# Redesigning a three-contact-helix minibinder for a nucleotidyltransferase domain

The target is the nucleotidyltransferase domain-containing protein from Nanoarchaeales archaeon, and the binder is an 87-residue minibinder.

Target sequence: MENLLTKYSKIIEELKTKKQIDSIILFGSYSTNSQKPNSDLDISIIFKPNSTQTQIDNILSYATEEFDLSDFENLPIPLQYKIVTSGTILKNKELINNIKFKIKHQYIDFLPYLKRSAKNRGIPLNIAL

Starting binder, the first current lead: SRRRRRRRMRRLIKLWRKAQQGPDLVSIDEAIEILKAMDVPGDSLYRLVASIFEDVRRRADHDHDDDEDKALLLLALKTAFILFLRQ

The two are predicted to dock like this:
């Protein structure tokens, strides 16, 4: 059985050289070392703010069925929060703390709204941060 | 299976992108189908997401504010992701 981190190591190193990529984050089962033989490799990419859609699409085209690449900024906040809090930083580890702080505040600001909506519908919610 | 779970995540992300573009681009029937596939109908988050999707469906039969529908769909989809990630 093949370890996908080894199989895709050259492609990951090539991605690290791309100027339009600010950070590369490994998440999912490979980040928690809980991968099984049929597990996919999950990677999210933080692009520079001035990246064009063509530049983004070219990078994302490296994906295969088992090598999943996502544009981090297009993901919903709960998934972003999971990725930055439980993921493994493959590029620019020093930039991640500011991003974690931003995403954490956006997630915390979202939860009161969610709780109010549930209360208005008579649905009791107990969500811990 | 992990392949089925990953396909579910990709479908949710696609709905999320459609909701950001406009509420009319989101198929409520597809959203409910994905929600039911999570097989947790007693969960409070499940009930909340289902309630919001039904509200949007009912509003489509009357005069409604597209900005409000968009906000409701984005709320529902964020909540669906919380539910998905807990599994």
């Amino acid at each position: 059985m093949e370890n996908l981190l080894t199989k895709y190591s050259k492609i990951i190193e090539e991605l690290k050289t791309k100027k339009q990529i600010d950070s590369i984050i490994l998440f999912g089962s490979y980040s928690t070392n809980s991968q099984k033989p049929n597990s996919d490799l999950d990677i999210s990419i933080i692009f520079k703010p001035n990246s064009t859609q063509t530049q983004i699409d070219n990078i994302l085209s490296y994906a295969t069925e088992e090598f999943d690449l996502s544009d981090f900024e297009n993901l919903p906040i709960p998934l972003q929060y999971k990725i930055v809090t439980s993921g493994t930083i493959l590029k620019n580890k020093e930039l991640i703390n500011n991003i974690k702080f931003k995403i954490k505040h956006q997630y915390i600001d979202f939860l009161p709204y969610l709780k109010r909506s549930a209360k208005n519908r008579g649905i009791p919610l107990n969500i811990a941060l | 299976s992990r392949r089925r779970r990953r396909r579910r995540m990709r479908r949710l992300i696609k709905l999320w992108r459609k909701a950001q573009q406009g509420p009319d681009l989101v198929s409520i029937d597809e959203a409910i189908e994905i929600l039911k596939a999570m097989d947790v109908p007693g969960d409070s988050l499940y009930r909340l997401v289902a309630s919001i999707f039904e509200d949007v469906r009912r509003r489509a039969d009357h005069d409604h504010d597209d900005d409000e529908d968009k906000a409701l769909l984005l709320l529902a989809l964020k909540t669906a992701f919380i539910l998905f990630l807990r599994q």

The structures and effects described here are all computed, not measured; they are likely but unverified.

## Trial 1: D55F

This mutant makes one swap in the binder's helix 3, replacing the acidic Asp55 with the aromatic Phe. Predicted affinity decreases greatly, and the starting design remains the current lead. In that design, Asp55 forms a salt bridge with the target's Arg121. Phe has no charge to offer in return, which probably accounts for much of the drop. The model does not settle on a dependable docking for the mutant, so any new contacts of Phe55 cannot be described.

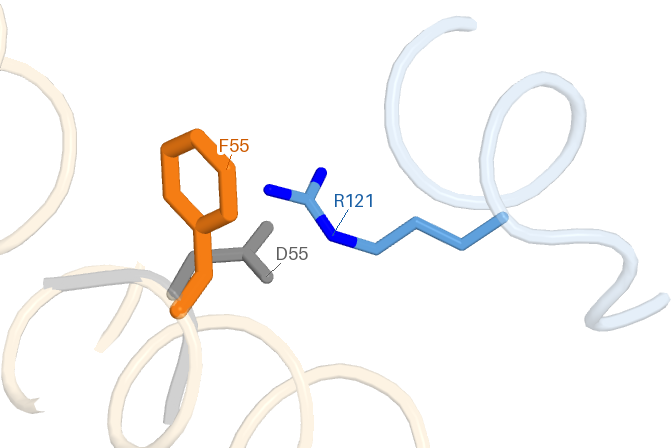
The D55F swap in close-up, with the old side chain in gray, the new one in orange and the target's Arg121 in blue; the mutant is laid onto the earlier design's pose. Here and below, any dashes link polar atoms that lie close in one sampled model; a bond that most other predictions lack is treated as absent in the text.

## Trial 2: R6Q/M9L/I13L

Three swaps fall along the binder's helix 1: a charged residue becomes a neutral polar one at position 6, and two hydrophobic residues are exchanged for Leu at 9 and 13. The mutant comes out ahead in the prediction and becomes the current lead, carrying all three swaps.

Arg6 had salt bridges with the target's Asp40, Asp42 and Asp68; Gln6 has only light contact with Ser29, Ser39, Asp40 and Asp42. Met9 had no lasting contact, while Leu9 lightly meets Leu79. Position 13 shifts its packing from Leu75 to Leu79. These contacts do not explain the gain, given the salt bridges lost, and the three swaps cannot be separated.

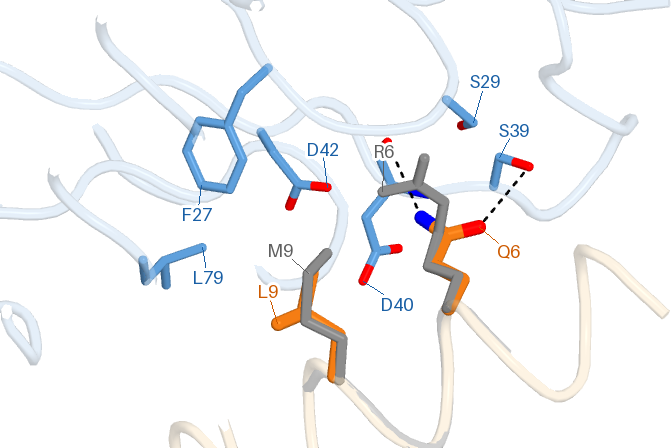
R6Q and M9L in close-up, with the target's Phe27, Ser29, Ser39, Asp40, Asp42 and Leu79; the old binder is laid onto the new pose.

## Trial 3: L48A

Here a single swap trims Leu48, in the middle of the binder's helix 3, down to Ala. The mutant ranks far lower, and the current lead stays in place. Leu48 packs against the target's Leu114 and Ala118. Ala48 loses Leu114 and has only slight contact with Ala118, Ile123 and Leu125. The likely reason is size: Ala is still nonpolar, but it is too short to cover the same hydrophobic surface.

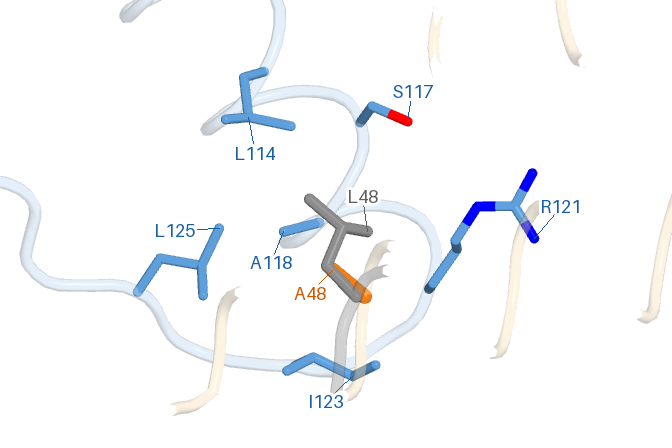
The L48A swap in close-up, with the target's Leu114, Ser117, Ala118, Arg121, Ile123 and Leu125.

## Trial 4: R10K/W16S

Two swaps share helix 1: Arg10 becomes Lys, keeping its positive charge, and Trp16 becomes the small, polar Ser. Predicted affinity decreases greatly, so neither swap is carried forward.

Arg10 packs against the target's Asp40 and forms salt bridges with Asp40, Asp42 and Asp68; Lys10 keeps those with Asp40 and Asp68 only. Trp16 packs on Leu75 and Pro76 and hydrogen-bonds to the backbone of Asn74, whereas Ser16 has just a light touch on Pro76. Losing the large aromatic surface probably contributes, though the mutant cannot divide the blame between the two positions. Leu48 gains packing on Ile123, which evidently does not compensate.

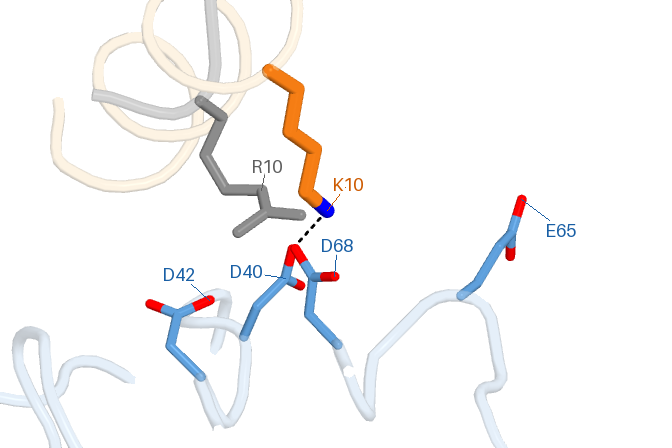
The R10K swap in close-up, with the target's Asp40, Asp42, Glu65 and Asp68.

## Trial 5: R86Y

This swap sits near the end of the binder's helix 4, where Arg86 gives way to Tyr. Predicted affinity is essentially unchanged, and the current lead is kept. Arg86 has only marginal contact with the target's Ile127, while Tyr86 hydrogen-bonds to the backbone of Ala128. Elsewhere, Leu48 gains packing on Ile123 and the backbone of Ser51 hydrogen-bonds to Arg121, but Leu75 loses its packing on Leu114. These gains and losses may roughly cancel.

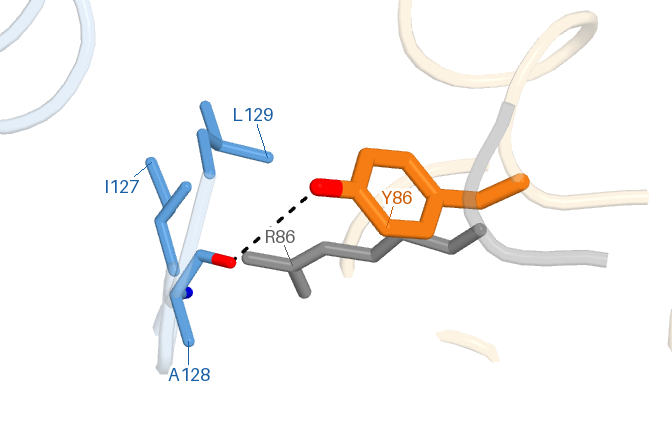
The R86Y swap in close-up, with the target's Ile127, Ala128 and Leu129.

## Trial 6: W16F/S44A/F81W

One swap falls in each of the binder's three contacting helices: Trp16 to Phe in helix 1, Ser44 to Ala in helix 3, and Phe81 to Trp in helix 4. The mutant comes out far behind in the prediction, leaving the current lead as it was.

Phe16 still packs on the target's Leu75 and Pro76 but loses the hydrogen bond to the backbone of Asn74. Ala44 gives up a hydrogen bond to the backbone of Pro124 and packs on Leu125 instead. Trp81 keeps Pro76 and adds Pro78 and Leu79. The loss of polar contacts may matter, since Phe and Ala side chains cannot hydrogen-bond, but no single swap can be held responsible.

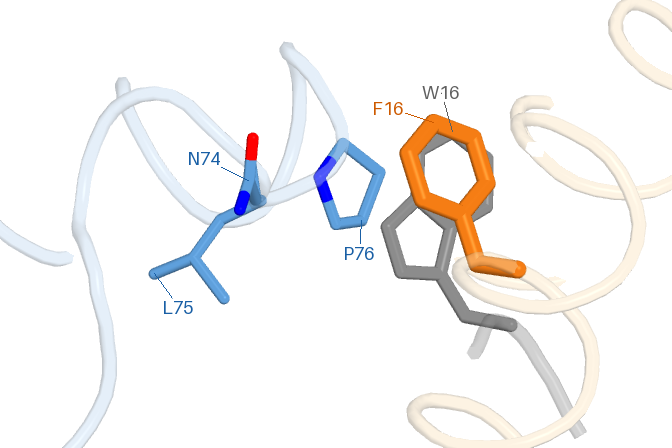
The W16F swap in close-up, with the target's Asn74, Leu75 and Pro76.

## Trial 7: R47M

In helix 3, Arg47 is swapped for the uncharged, flexible Met. The prediction places this mutant level with the current lead, which stays. Both side chains pack on the target's Ile123, so the main contact survives, and the charge of Arg47 had no recorded partner on the target. That probably explains why so little changes. Ser44 gains packing on Leu125 and Leu48 gains it on Ile123, without a visible benefit.

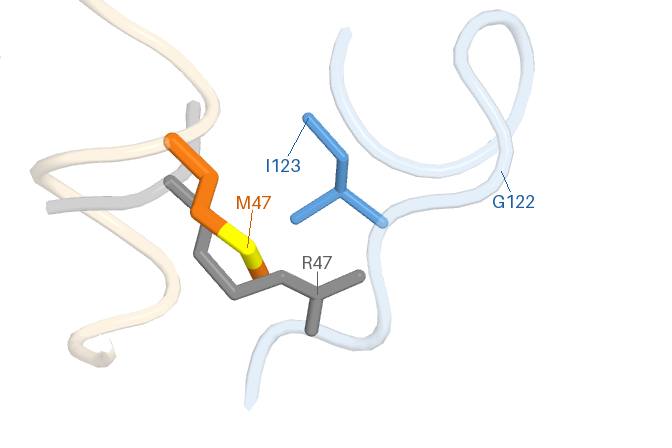
The R47M swap in close-up, with the target's Gly122 and Ile123.

## Trial 8: L48Q/L85Q

Two hydrophobic residues become polar Gln: Leu48 in helix 3 and Leu85 in helix 4. Predicted affinity decreases greatly, and the current lead does not change. Leu48 packs on the target's Leu114 and Ala118, and Leu85 on Pro78, Leu79 and Lys82. Polar side chains probably suit these largely nonpolar surroundings poorly. The model gives no reliable docking for the mutant, so its new contacts are unknown, and the share of each swap is too.

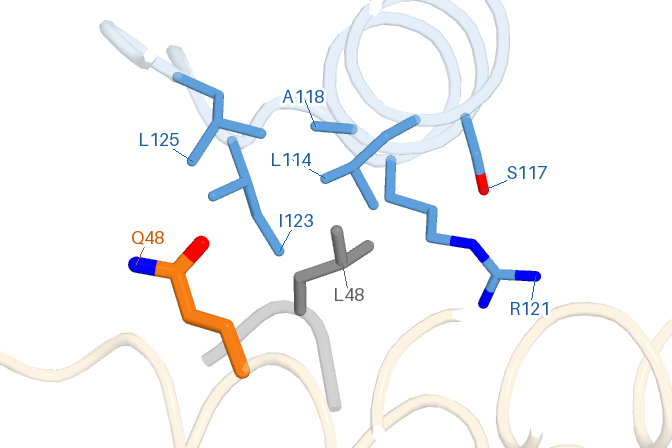
The L48Q swap in close-up, with the target's Leu114, Ser117, Ala118, Arg121, Ile123 and Leu125; the mutant is laid onto the earlier design's pose.

## Trial 9: L48I

Position 48 is swapped again, this time from Leu to Ile, a side chain of the same size but a different branching. The mutant ranks about level with the current lead and does not replace it. Ile48 keeps the packing on the target's Leu114 and Ala118 and adds Ile123 and Leu125. Equal size and hydrophobicity likely preserve the fit, although the extra contacts bring no predicted gain.

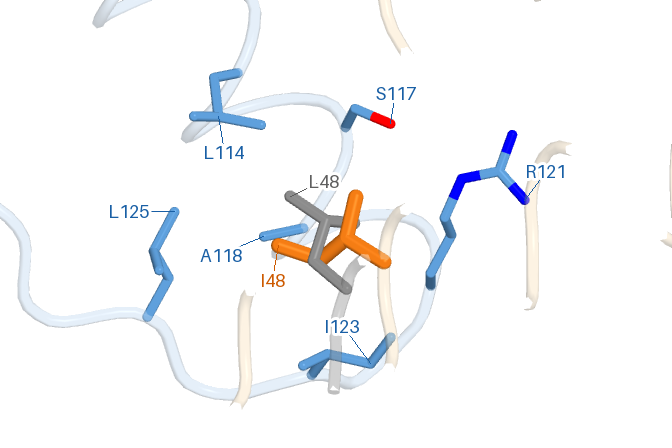
The L48I swap in close-up, with the target's Leu114, Ser117, Ala118, Arg121, Ile123 and Leu125.

## Trial 10: S44P/D55E

Both swaps are in helix 3: Ser44, at its start, becomes Pro, and Asp55 becomes Glu, which is one carbon longer with the same charge. Predicted affinity increases, and the mutant becomes the current lead with both swaps on board.

Pro44 trades a hydrogen bond to the backbone of the target's Pro124 for packing on Leu125. Glu55 keeps the salt bridge with Arg121, while Ser51 loses its hydrogen bond to that same arginine. Retaining the negative charge at 55 is probably important, but the gain itself cannot be assigned to either swap.

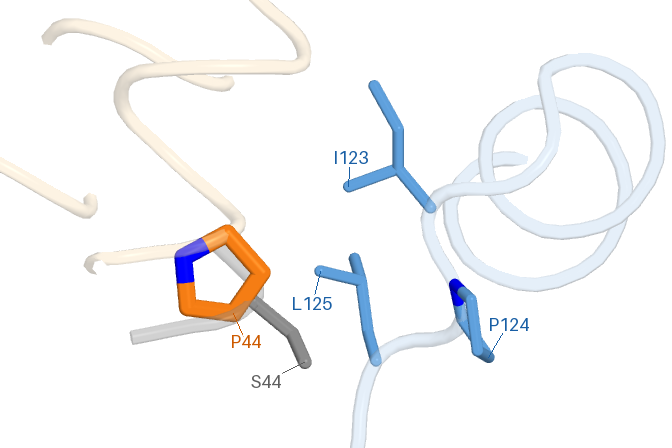
The S44P swap in close-up, with the target's Ile123, Pro124 and Leu125.

## Trial 11: K78E/F81Y

Helix 4 takes two swaps: Lys78 becomes the oppositely charged Glu, and Phe81 gains a hydroxyl group as Tyr. The mutant ranks far lower, and the current lead holds. Lys78 had packed on the target's Ile77, Pro78 and Phe110, and Phe81 on Pro76 and Pro78. In the mutant the binder docks differently: Glu78 meets Ile123 and Leu125, and Tyr81 meets Ile123. Both swaps add polarity or alter charge near nonpolar residues, a possible cause, but their effects cannot be separated.

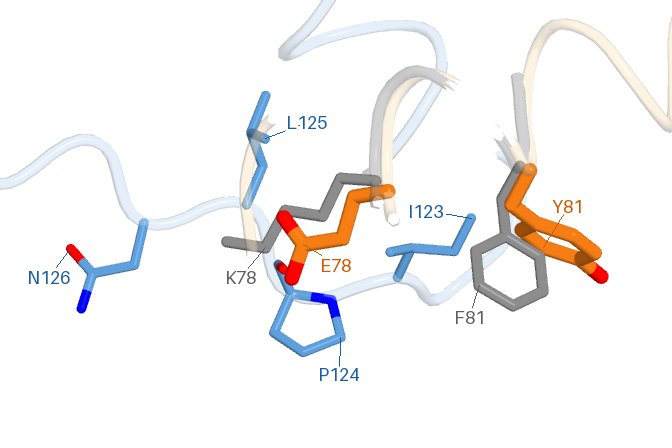
K78E and F81Y in close-up, with the target's Ile123, Pro124, Leu125 and Asn126; the old binder is laid onto the new pose.

## Trial 12: L45F/R47E/L85V

Two swaps are in helix 3, Leu45 to Phe and Arg47 to Glu, and one is in helix 4, Leu85 to the shorter Val. The mutant comes out behind in the prediction, so the current lead continues. Phe45 keeps the target's Leu125 and adds Ile127, and Glu47 still packs on Ile123. Val85, however, keeps only Lys82, losing Pro78 and Leu79, though Phe81 picks up Leu79. The smaller side chain at 85 is a plausible weak point, but the three swaps were made together.

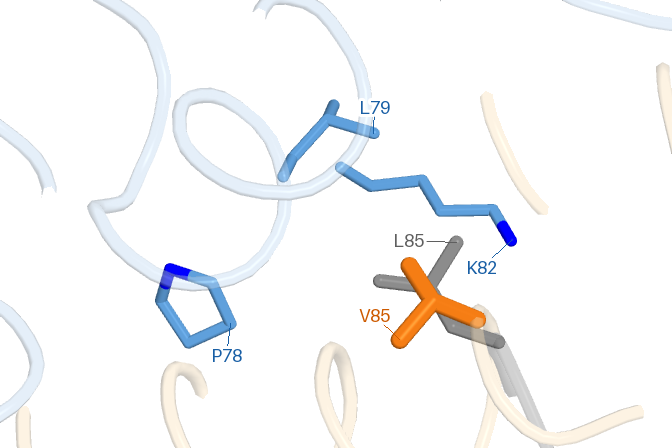
The L85V swap in close-up, with the target's Pro78, Leu79 and Lys82.

## Trial 13: I52Q/K78F

Ile52 in helix 3 becomes polar Gln, and Lys78 in helix 4 becomes aromatic Phe. Predicted affinity decreases, and the current lead is retained. Gln52 exchanges packing on the target's Arg121 for a hydrogen bond to Ser117. Phe78 keeps Ile77, Pro78 and Phe110 and adds Tyr107.

Leu13 also gains Leu75 and Pro76, and Leu48 gains Ser117, while Gln6 loses packing on Asp40 and Pro44 loses it on Leu125. The contacts do not clearly explain the lower rank.

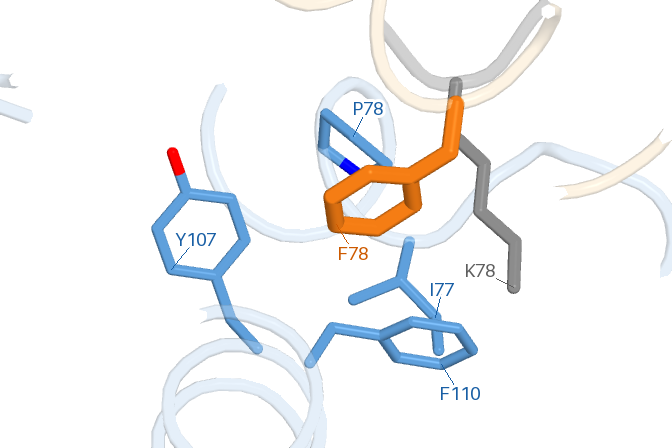
The K78F swap in close-up, with the target's Ile77, Pro78, Tyr107 and Phe110.

## Trial 14: R10F/S51I/F81P

This mutant has one swap in each contacting helix: Arg10 to Phe, Ser51 to Ile and Phe81 to Pro. It falls far behind the current lead in the prediction and is not adopted. Arg10 forms a salt bridge with the target's Asp40, Ser51 lightly meets Arg121 and Ile123, and Phe81 packs on Pro76 and Pro78. Proline tends to disrupt a helix when placed within it, so F81P is a likely contributor. With no trustworthy docking to examine, the three swaps remain entangled.

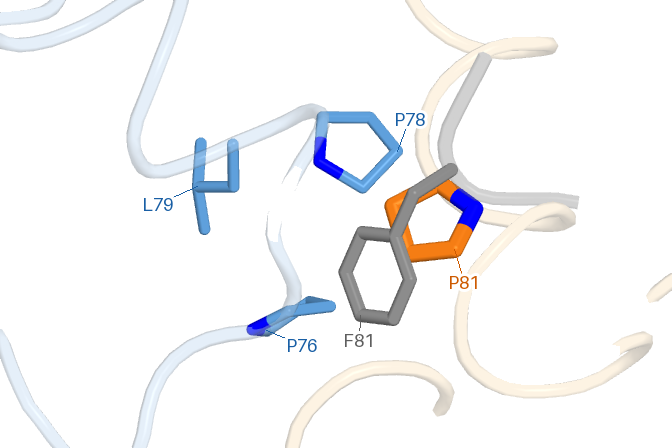
The F81P swap in close-up, with the target's Pro76, Pro78 and Leu79; the mutant is laid onto the earlier design's pose.

## Trial 15: W16L/K78S

Trp16 in helix 1 becomes Leu, and Lys78 in helix 4 becomes the much shorter Ser. Predicted affinity decreases greatly, and the current lead stands. Leu16 packs on the target's Pro76 but loses Leu75 and the hydrogen bond to the backbone of Asn74. Ser78 keeps Pro78 and Phe110 but loses Ile77. Both new side chains are smaller, which probably costs contact, and the packing Leu48 gains on Ile123 does not make up for it. How much each swap costs is unclear.

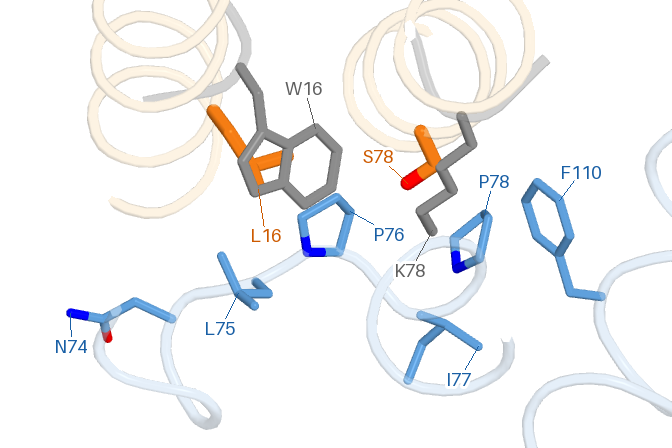
K78S and W16L in close-up, with the target's Asn74, Leu75, Pro76, Ile77, Pro78 and Phe110.

## Trial 16: L9F

A single swap in helix 1 enlarges Leu9 to Phe. The mutant ranks higher and becomes the current lead. Leu9 only grazes the target's Leu79; Phe9 packs firmly on both Leu79 and Phe27. A larger aromatic side chain plausibly fills this hydrophobic spot better.

Other contacts shift too: Gln6 hydrogen-bonds to the backbone of Asn38, Gln20 to the backbone of Asn74, and Ile82 packs on Ile127, while Leu75 loses Leu114.

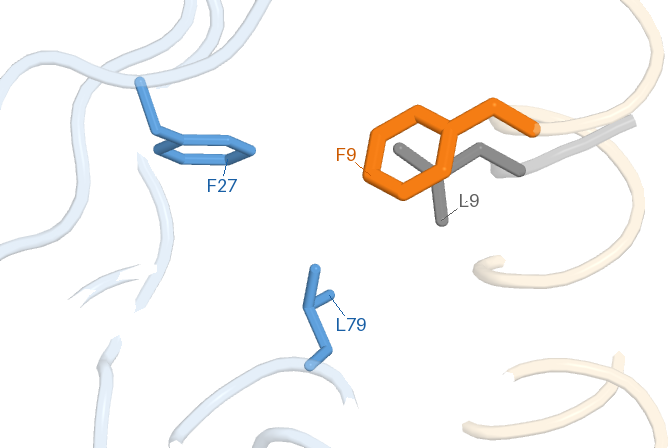
The L9F swap in close-up, with the target's Phe27 and Leu79.

## Trial 17: R10L/E55R/L75F

Arg10 in helix 1 becomes Leu, Glu55 in helix 3 becomes Arg, and Leu75 in helix 4 becomes Phe. The mutant comes out far behind, with the current lead unchanged. Leu10 loses the salt bridge with the target's Asp40. Arg55 replaces a salt bridge to Arg121 with a like charge close by, and this repulsion is a probable factor. Phe75 keeps Phe110 and Tyr113 and adds Leu114 and Ser117. Arg2 and Gln6 also lose contacts with Lys36, Asn38 and Ser39. The individual costs cannot be told apart.

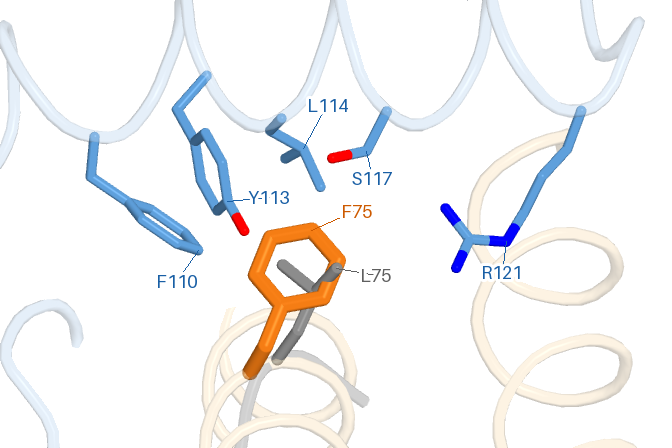
The L75F swap in close-up, with the target's Phe110, Tyr113, Leu114, Ser117 and Arg121.

## Trial 18: L48R/L85K

Two hydrophobic positions receive positive charges: Leu48 in helix 3 becomes Arg and Leu85 in helix 4 becomes Lys. Predicted affinity drops sharply, and the current lead survives. Leu48 packs on the target's Ala118, and Leu85 on Pro78, Leu79 and Lys82. The mutant docks differently, with Arg48 packing on Gly122 and Ile123 and hydrogen-bonding to the backbone of Gly122, and Lys85 forming a salt bridge with Asp42. Charge probably fits the original nonpolar contacts badly, and the new polar ones do not compensate in the prediction.

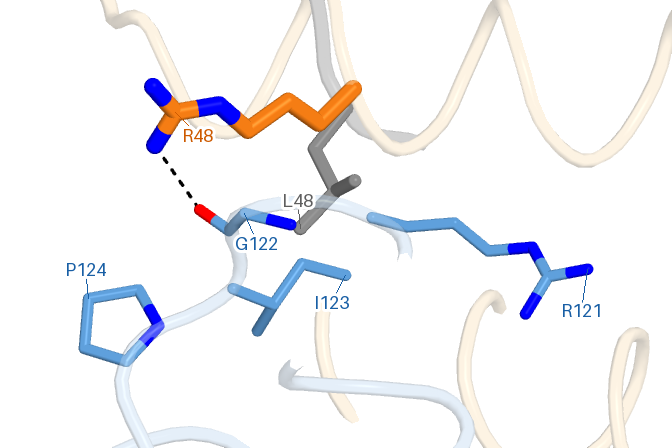
The L48R swap in close-up, with the target's Arg121, Gly122, Ile123 and Pro124; the old binder is laid onto the new pose.

## Trial 19: L85F

Leu85, near the end of helix 4, is swapped alone for the bulkier Phe. Predicted affinity barely moves, and the current lead remains. Phe85 still packs on the target's Leu79 and Lys82 but loses Pro78, and Gln6 loses its hydrogen bonds to Asn38 and Asp40. Keeping a large hydrophobic side chain probably limits the damage at 85; the contacts do not show what offsets the other losses.

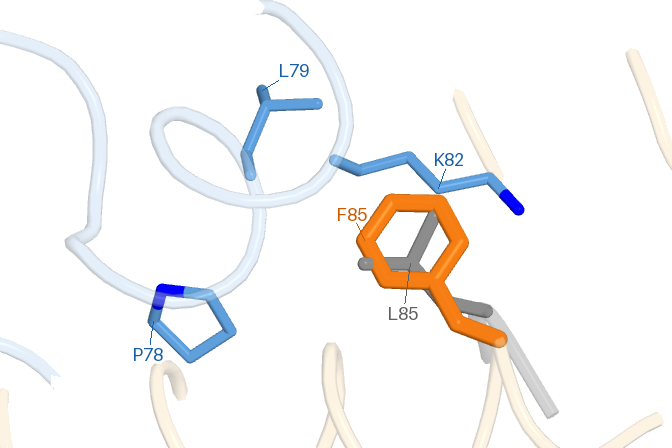
The L85F swap in close-up, with the target's Pro78, Leu79 and Lys82.

## The overall best and what this target wants

The overall best is the mutant from trial 16, which carries R6Q, M9F, I13L, S44P and D55E relative to the start. It ranks far higher than the starting design in the prediction.

Final binder: SRRRRQRRFRRLLKLWRKAQQGPDLVSIDEAIEILKAMDVPGDPLYRLVASIFEEVRRRADHDHDDDEDKALLLLALKTAFILFLRQ

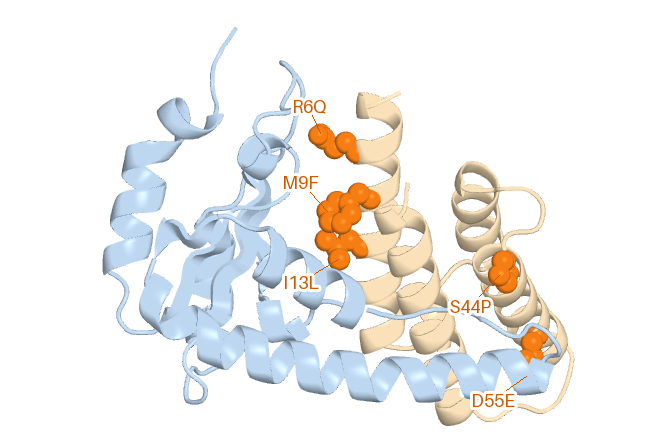
The whole final complex, with the target in pale blue, the binder in pale orange, and the side chains that differ from the start shown as orange spheres.

The predictions favor a binder with a hydrophobic core and a few well-placed charges. Position 48 needs a medium-sized hydrophobic side chain against the target's Ala118 and its neighbors: Leu and Ile rank alike, Ala alone ranks far lower, and Gln and Arg appear only in mutants that fall far behind. Position 85 looks similar. Phe is tolerated beside Leu79 and Lys82, while Val, Gln and Lys all come in losing combinations. At position 9, Phe is favored over Leu, packing on Phe27 and Leu79.

Position 55 calls for a negative charge facing Arg121. Phe there is strongly disfavored on its own, and Arg belongs to a mutant that ranks far lower. Arg10, which faces Asp40, and Trp16, which packs on Leu75 and Pro76 and hydrogen-bonds to the backbone of Asn74, are best kept. Every replacement tried at either position sits in a mutant far behind, but always beside other swaps, so the evidence is suggestive only.

In helix 4, the same caution applies to Lys78 and Phe81: no mutant that changes them ranks higher, and proline at 81 is a particular risk. Positions 47 and 86 seem more forgiving, since R47M and R86Y leave predicted affinity about the same. Pro44 and Gln6 arrived with other swaps, so their own value is unproven.

Above all, the predictions advise against shrinking or charging the hydrophobic contacts at 48 and 85, and against removing or reversing the charge opposite Arg121. Added contacts alone are a poor guide, as several mutants gain them without ranking higher.